Client: A methionine sits beside a leucine on a helix at the heart of this site. The target is an alkaline shock protein-related protein from Deinococcus: MATPEVDISKSVLLDIAATTLEGIEGTEIAAAPLKMGEVIRNQPGSRRPRALRVTREGQDVTVDLGLNVDYGRNLLAVSQQAQRAVRENIELMTGLKVRAVNVAVQGVCLPRGQAS

The starting nanobody is: QVQLVESGGGVVQPGRSLRLSCAASGFTSSIAAIGWYRQAPGKQRELVARISIKYGIINYADSVKGRFTISRDNSKNTMYLQMNSLKPEDTAVYYCAAVEFRGGGLVDPHWGQGTQVTVSS

The two are predicted to dock like this:
């Protein structure tokens, strides 16, 4: 049973999730929520990190993500689409088990020229 | 349109080796993984080996680890399955498959026609 497995880095898991979400129309990964003056504001490049986090325990993966969703989309349906797609793509590409994909809708994007 | 053509199947004795090839064409950037599945009579189709295109991550079924090796020739869009130490339980139709990376989750895999591998004394 000492067959070595490829060590799959957190950055690979994050990239799979991000690429999956880019393929879902009407959504974008939100910026991470800021809490209590976090040091993140002083990061080089001045951009905020994405609301996308991967936690791994052995062969099990949990994904936490926040989405901004275009106005008029069904938020539940889009969230469930994101959950299914991220789980399926991670499991397909890595063989790891995804225990959960937790989605928070953090914002709704208004179309330009439409008042709301 | 993705096209997958398998070759290299045949009848061999236990303990011997075979090498399967899958020539692919029509790949787009949406193809996330390519691999081999097999289906024995009366059984469900099962994963044998898969490699992710972008990351090169390889997964094997437990029943073939240490005996089978998947590899790719990126210059020719050809995938290989080296099958060593073949056993009668490896007898099956082997399918090459390509799976697209889409925002709605996995979609229907593209399947080849299959190639028969028979391991029999």
């Amino acid at each position: 049973m000492a067959t070595p497995e490829v060590d799959i880095s957190k950055s690979v898991l994050l990239d799979i999730a991000a690429t999956t979400l880019e393929g879902i129309e009407g959504t974008e990964i939100a910026a991470a929520p800021l809490k209590m003056g976090e040091v993140i504001r002083n990061q080089p490049g001045s951009r905020r990190p994405r609301a996308l986090r991967v936690t791994r325990e052995g062969q099990d993966v949990t994904v936490d993500l926040g989405l901004n969703v275009d106005y008029g989309r069904n938020l539940l349906a889009v969230s469930q689409q994101a959950q299914r797609a991220v789980r399926e793509n991670i499991e397909l590409m890595t063989g790891l088990k995804v225990r959960a994909v937790n989605v928070a809708v953090q914002g709704v994007c208004l179309p330009r020229g439409q008042a709301s | 349109q993705v096209q997958l053509v398998e070759s290299g199947g045949g009848v061999v004795q236990p303990g011997r080796s075979l090498r399967l090839s899958c020539a692919a064409s029509g790949f787009t950037s949406s193809i996330a993984a390519i691999g081999w599945y097999r289906q024995a009579p009366g059984k469900q189709r099962e994963l044998v080996a898969r490699i992710s295109i972008k990351y090169g991550i390889i997964n094997y079924a437990d029943s073939v680890k240490g005996r089978f090796t998947i590899s790719r020739d990126n210059s020719k869009n050809t995938m290989y399955l080296q099958m060593n130490s073949l056993k009668p339980e490896d007898t099956a139709v082997y399918y090459c498959a390509a799976v697209e990376f889409r925002g709605g989750g996995l979609v229907d895999p593209h399947w080849g026609q299959g190639t028969q591998v028979t391991v029999s004394s």

How do they meet?

Consultant: Numbering sequentially along each chain, without an antibody scheme, those target residues are Met93 and Leu92, and all three binder CDR loops reach the pair. Every structure and outcome here comes from computational prediction of the interface, with nothing measured.

Client: Call the best design so far the baseline. How does the binder mutation Y55F affect binding?

Consultant: Predicted binding suffers greatly. In CDR2, Tyr55 lies against target Val12, Ile16 and Met93 and hydrogen-bonds to Asp15. Phenylalanine lacks only the hydroxyl, yet has no reliable placement, suggesting that this bond helps anchor the ring.

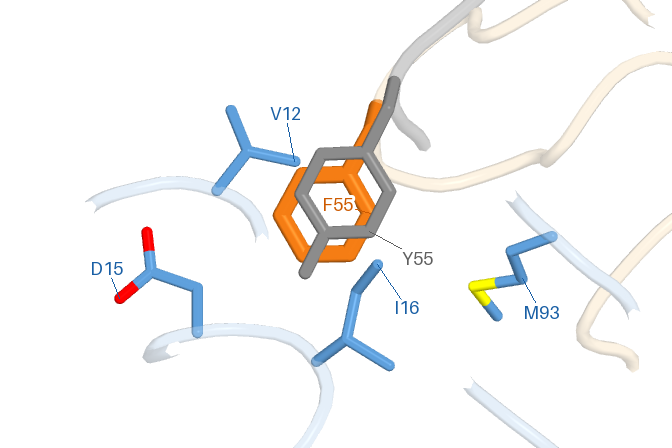
Y55F is shown with the old side chain gray, the new one orange, and target Val12, Asp15, Ile16 and Met93 blue. In every panel, a dashed line is a polar contact in that particular model; some don't hold up in repeat predictions, and the text doesn't count them.

Client: Is I57L a stronger or weaker binder than the baseline?

Consultant: Weaker, by prediction. Ile57 in CDR2 rests on target Ile8 and Thr94, whereas the leucine variant's pose is uncertain. Isoleucine's branch near the backbone may suit this spot better.

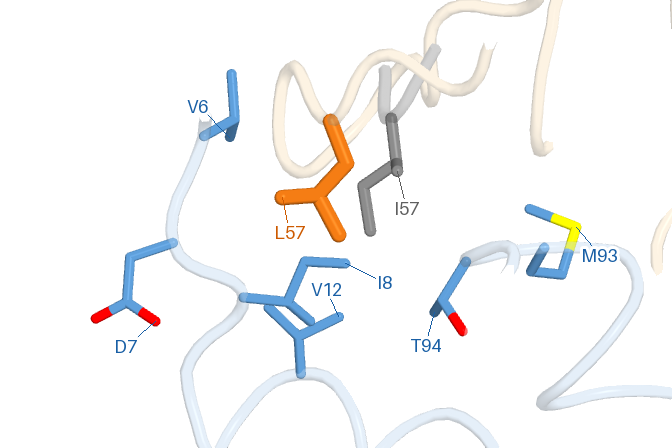
I57L is shown near target Ile8, Val12, Met93 and Thr94.

Client: Where does V107P land relative to the baseline?

Consultant: Above it in the predictions, so it is carried forward. Val107 in CDR3 has no consistent target contact, while proline meets target Glu88. The binder's Gly104 backbone gains a hydrogen bond to target Gln81, although binder Phe101 leaves target Thr19 and Met93. Proline's rigidity may favorably shape the loop.

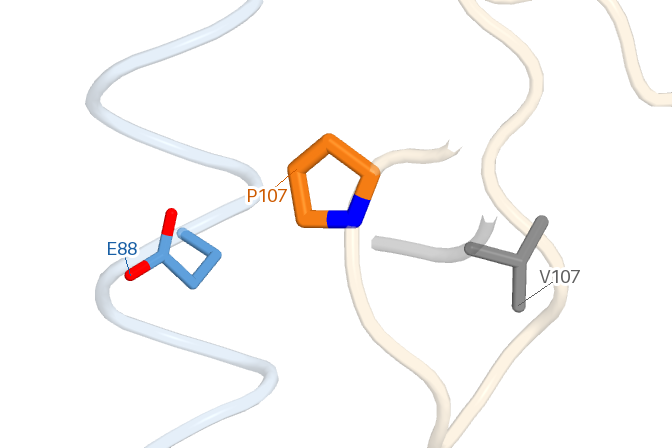
V107P is shown beside target Glu88.

Client: Does F101W enhance affinity?

Consultant: No, predicted affinity is comparable, and the baseline stays. Phe101 in CDR3 touches target Thr20, Ala85 and Asn89. Tryptophan trades Ala85 for Thr19 and Met93 and hydrogen-bonds to Asn89, while binder Gly104 gains a backbone bond to target Thr20. The added contacts bring no evident benefit.

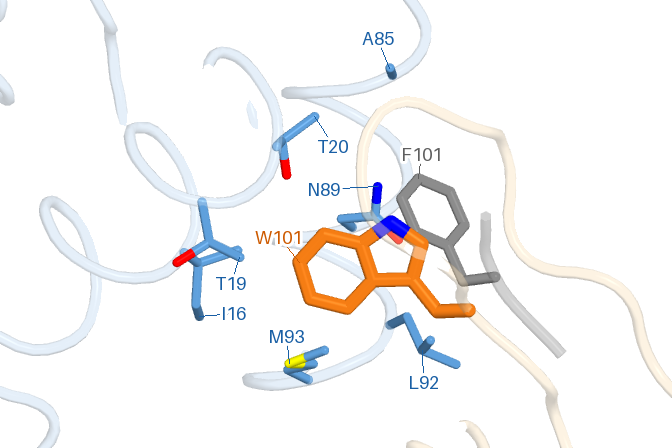
F101W is shown among target Thr19, Thr20, Ala85, Asn89 and Met93.

Client: What does A32Y do to binding?

Consultant: Modelled binding improves, and Tyr32 joins Pro107 in the baseline. Ala32 in CDR1 only grazes target Leu92 and Met93. Tyrosine reaches target Asn89 and Met93, hydrogen-bonding to the former. That probably outweighs binder Ala33 losing contact with target Leu92.

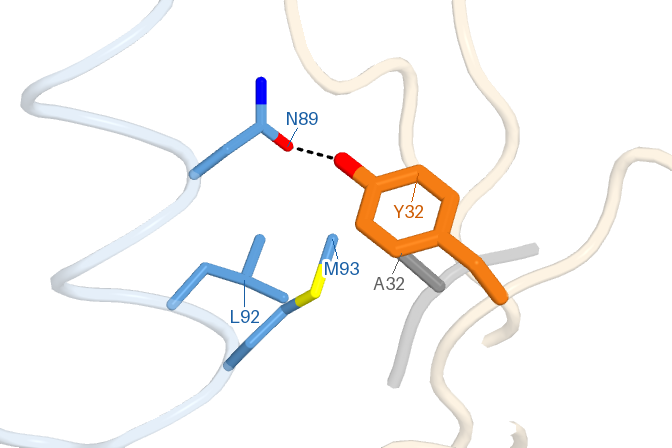
A32Y is shown with target Asn89, Leu92 and Met93.

Client: On this baseline, is F101W stronger or weaker?

Consultant: It is predicted to be weaker. Binder Phe101 now touches only target Thr19; tryptophan adds Thr20, Asn89 and Met93, without its earlier hydrogen bond. With binder Tyr32 already on Asn89 and Met93, the larger ring may crowd that surface.

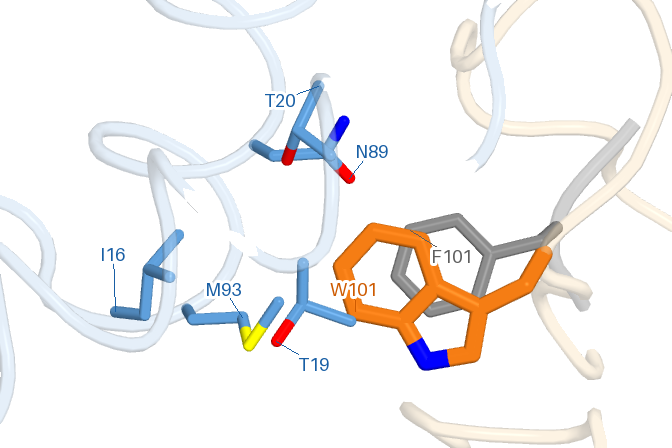
F101W is shown with target Thr19, Thr20, Asn89 and Met93.

Client: Where does A33V fall?

Consultant: Above the baseline in computed binding, so Val33 is kept too. This CDR1 alanine scarcely reaches target Leu92, while valine sits against it, plausibly filling a small hydrophobic gap.

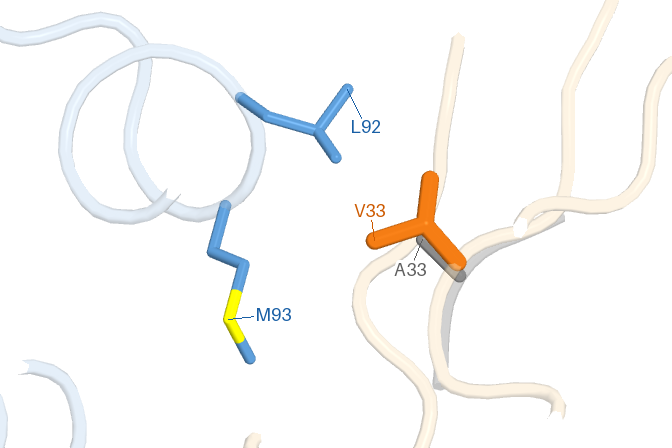
A33V is shown beside target Leu92 and Met93.

Client: Does Y55F raise affinity in this setting?

Consultant: No, expected affinity is sharply diminished. Binder Tyr55 contacts target Val12, Ile16 and Met93 and still hydrogen-bonds to Asp15. Phenylalanine again gives no dependable pose, so the gains elsewhere apparently cannot replace that hydroxyl.

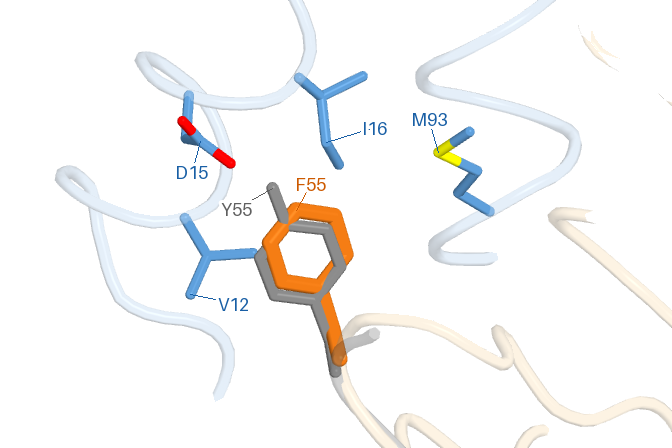
Y55F is shown with target Val12, Asp15, Ile16 and Met93.

Client: How would you characterise Y32H?

Consultant: Predicted binding suffers. Binder Tyr32 spans target Asn89, Leu92 and Met93; histidine keeps only Met93 and loses the Asn89 hydrogen bond, perhaps for lack of reach. Binder Phe101 picks up target Asn89 and Met93 without making up the difference.

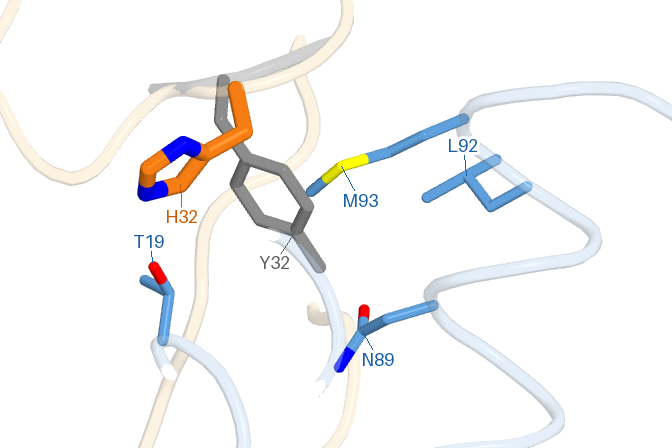
Y32H is shown near target Thr19, Asn89, Leu92 and Met93.

Client: Does Y55S make a stronger binder or a weaker one?

Consultant: A far weaker one, as modelled, with no trustworthy pose. Serine has a hydroxyl, but is probably too short to reach target Asp15 or cover Val12, Ile16 and Met93 as tyrosine does. Together with Y55F, this suggests that both ring and hydroxyl matter.

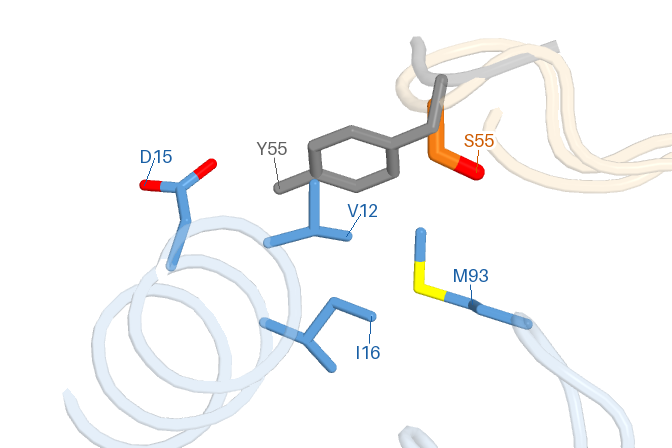
Y55S is laid onto the earlier design's pose, beside target Val12, Asp15, Ile16 and Met93.

Client: Where does the G105N step land?

Consultant: Below the baseline, by prediction. The backbone of Gly105 in CDR3 hydrogen-bonds to target Asn89 and the Gly23 backbone. Asparagine loses both bonds and merely brushes target Gln81, while binder Leu106 leaves target Ala85. This close approach may require glycine's small size or flexibility.

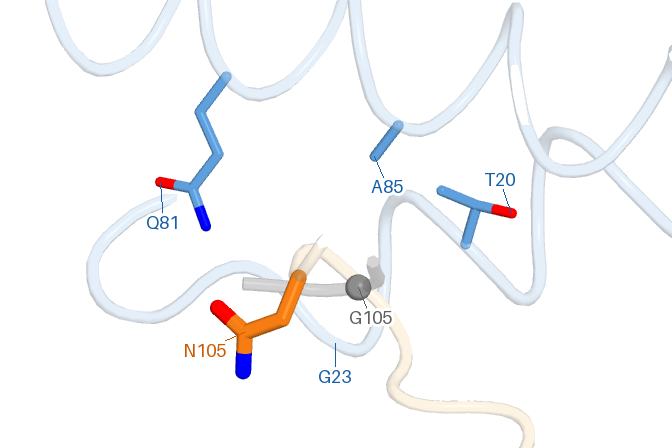
G105N is shown with target Thr20, Gly23, Gln81 and Ala85.

Client: Is affinity enhanced by V33L?

Consultant: No, computed affinity is greatly diminished. Leucine keeps valine's contact with target Leu92 and adds Met93, but binder Tyr32 loses target Leu92 and binder Pro107 loses target Glu88. The gap seems to accommodate valine, with extra bulk disturbing other contacts.

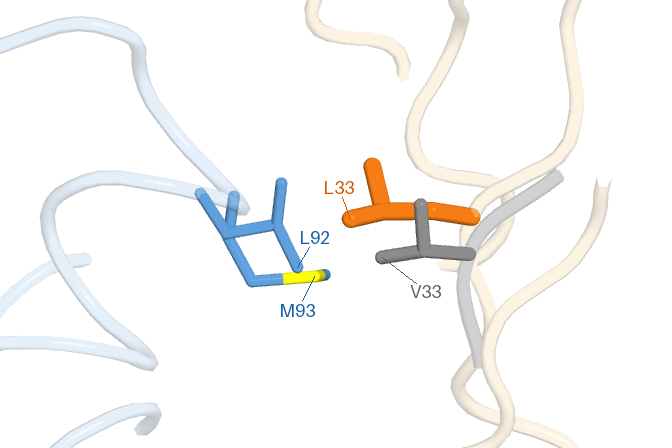
V33L is shown against target Leu92 and Met93.

Client: What is the effect of G105A?

Consultant: Binding is expected to suffer. Alanine loses glycine's bonds to target Gly23 and Asn89 and hardly reaches Ala85. The pose shifts, and binder Tyr32 comes off target Asn89 and Leu92. Even a methyl group appears to be too much here.

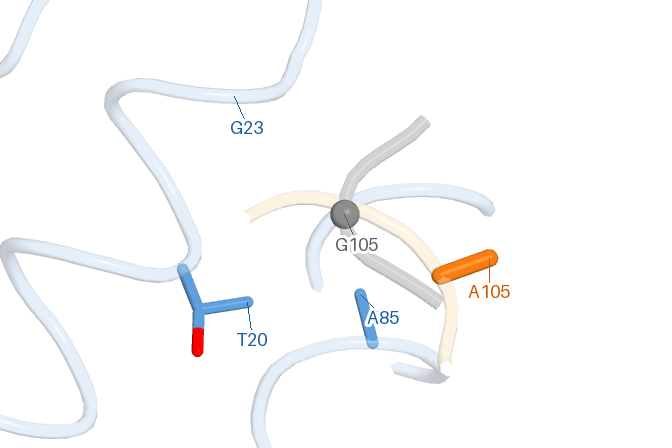
G105A is shown near target Thr20, Gly23 and Ala85.

Client: Is Y32A stronger or weaker than the baseline?

Consultant: Weaker in the predictions. Alanine gives up tyrosine's hold on target Asn89 and Leu92 and only skims Met93. Binder Leu106 also loses target Arg84. Tyrosine's reach seems to matter even with binder Val33 present.

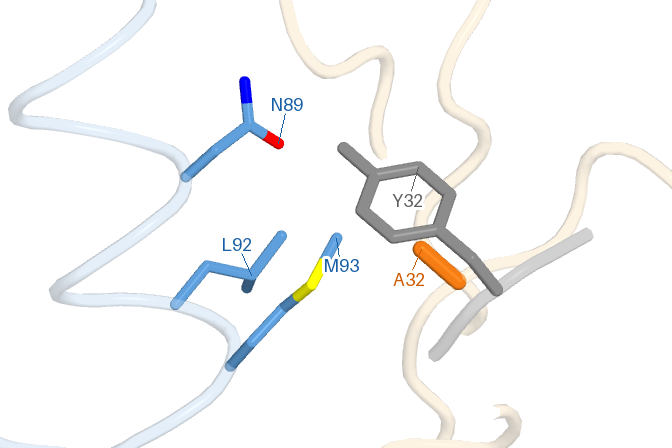
Y32A is shown with target Asn89, Leu92 and Met93.

Client: Where does Y32D stand?

Consultant: Far below the baseline in predicted binding. Aspartate retains target Met93 but loses Leu92 and the Asn89 bond. Histidine loses those at less cost, so a negative charge beside hydrophobic residues may carry an added penalty.

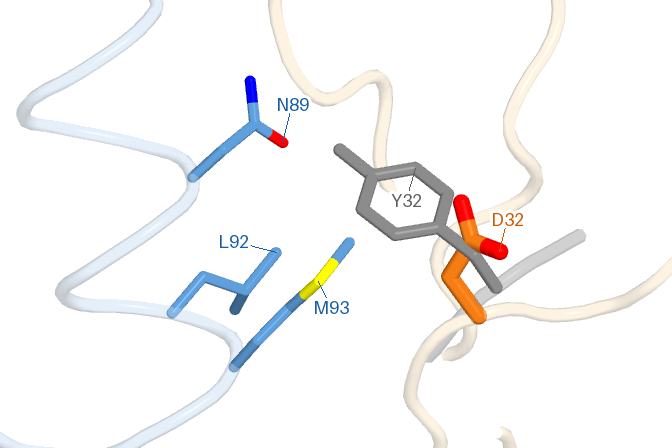
Y32D is shown beside target Asn89, Leu92 and Met93.

Client: Does F101L increase affinity?

Consultant: No, modelled affinity falls steeply. Binder Phe101 rests on target Thr19, whereas leucine makes only glancing contact with Thr19 and Asn89. That small change doesn't fully explain the drop. Given the tryptophan results, a moderately sized aromatic ring may fit best.

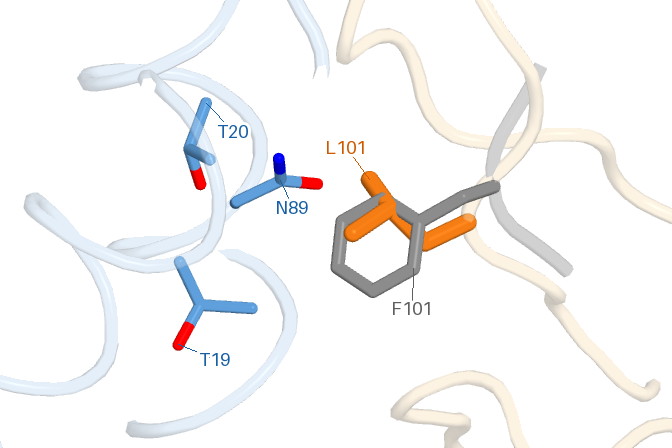
F101L is shown with target Thr19, Thr20 and Asn89.

Client: How does binding respond to P107I?

Consultant: It is predicted to suffer badly. Binder Pro107 lies against target Glu88 and Leu92; isoleucine just grazes Asn89, and binder Tyr32 loses target Asn89 and Leu92. Like valine, isoleucine lacks the backbone constraint that may organise this loop.

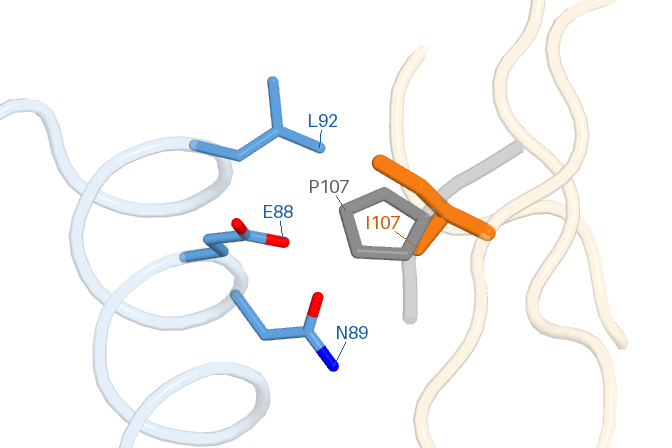
P107I is shown near target Glu88, Asn89 and Leu92.

Client: Which describes V99L, stronger or weaker?

Consultant: Much weaker, as computed. Either side chain at this CDR3 position touches target Leu92, but with leucine, binder Tyr32 loses its packing on target Asn89 and Leu92 and its hydrogen bond. The longer side chain probably displaces the tyrosine.

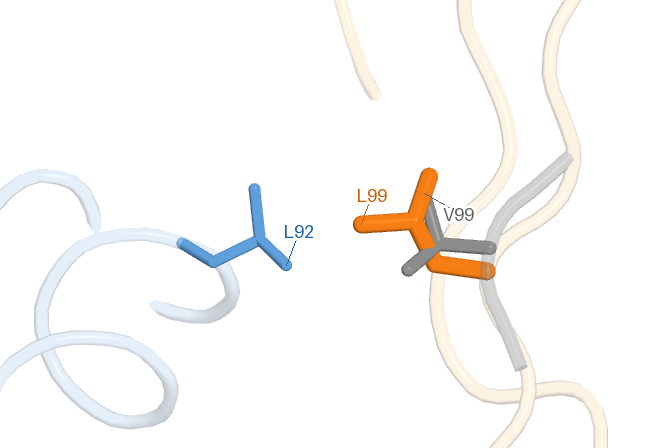
V99L is shown against target Leu92.

Client: Which design comes out best overall?

Consultant: A32Y/A33V/V107P, which has a confidently modelled interface and is predicted to bind far better than the start. Its sequence is: QVQLVESGGGVVQPGRSLRLSCAASGFTSSIYVIGWYRQAPGKQRELVARISIKYGIINYADSVKGRFTISRDNSKNTMYLQMNSLKPEDTAVYYCAAVEFRGGGLPDPHWGQGTQVTVSS

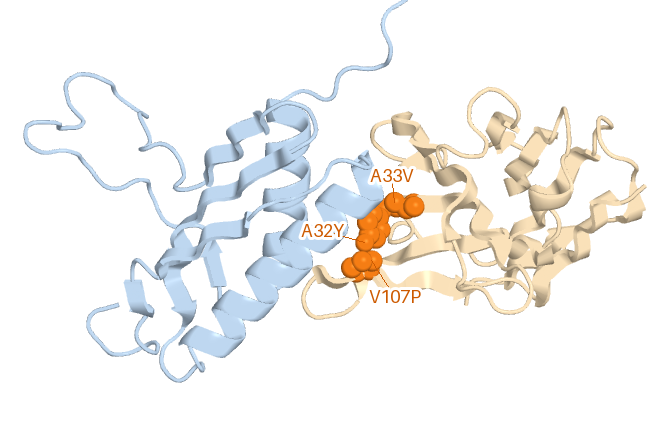
The whole final complex shows the target in pale blue, the binder in pale orange, and side chains differing from the start as orange spheres.

Client: What does this target want from a binder?

Consultant: The predictions favor closely fitted packing around target Leu92 and Met93, with hydrogen bonds alongside. On the binder, that means Tyr55 reaching target Asp15, Tyr32 reaching target Asn89, and compact valines at 33 and 99 against target Leu92. They also favor binder Ile57 on target Ile8 and Thr94, Phe101 on target Thr19, Gly105 for a close backbone approach to target Gly23, and Pro107 against target Glu88 and Leu92.

Binder Lys54 also forms a salt bridge with target Asp15, and binder Arg50 and Asn59 hydrogen-bond to the target backbone, though no step tests their importance.

The predictions argue against removing either ring or hydroxyl at binder position 55, shortening position 32 or making it acidic, adding a side chain at 105, or exchanging Pro107 for a branched residue. They also disfavor leucine at 33, 57, 99 or 101, and tryptophan at 101 offers no gain. Extra contact is worth little here when it unsettles the neighbouring side chains.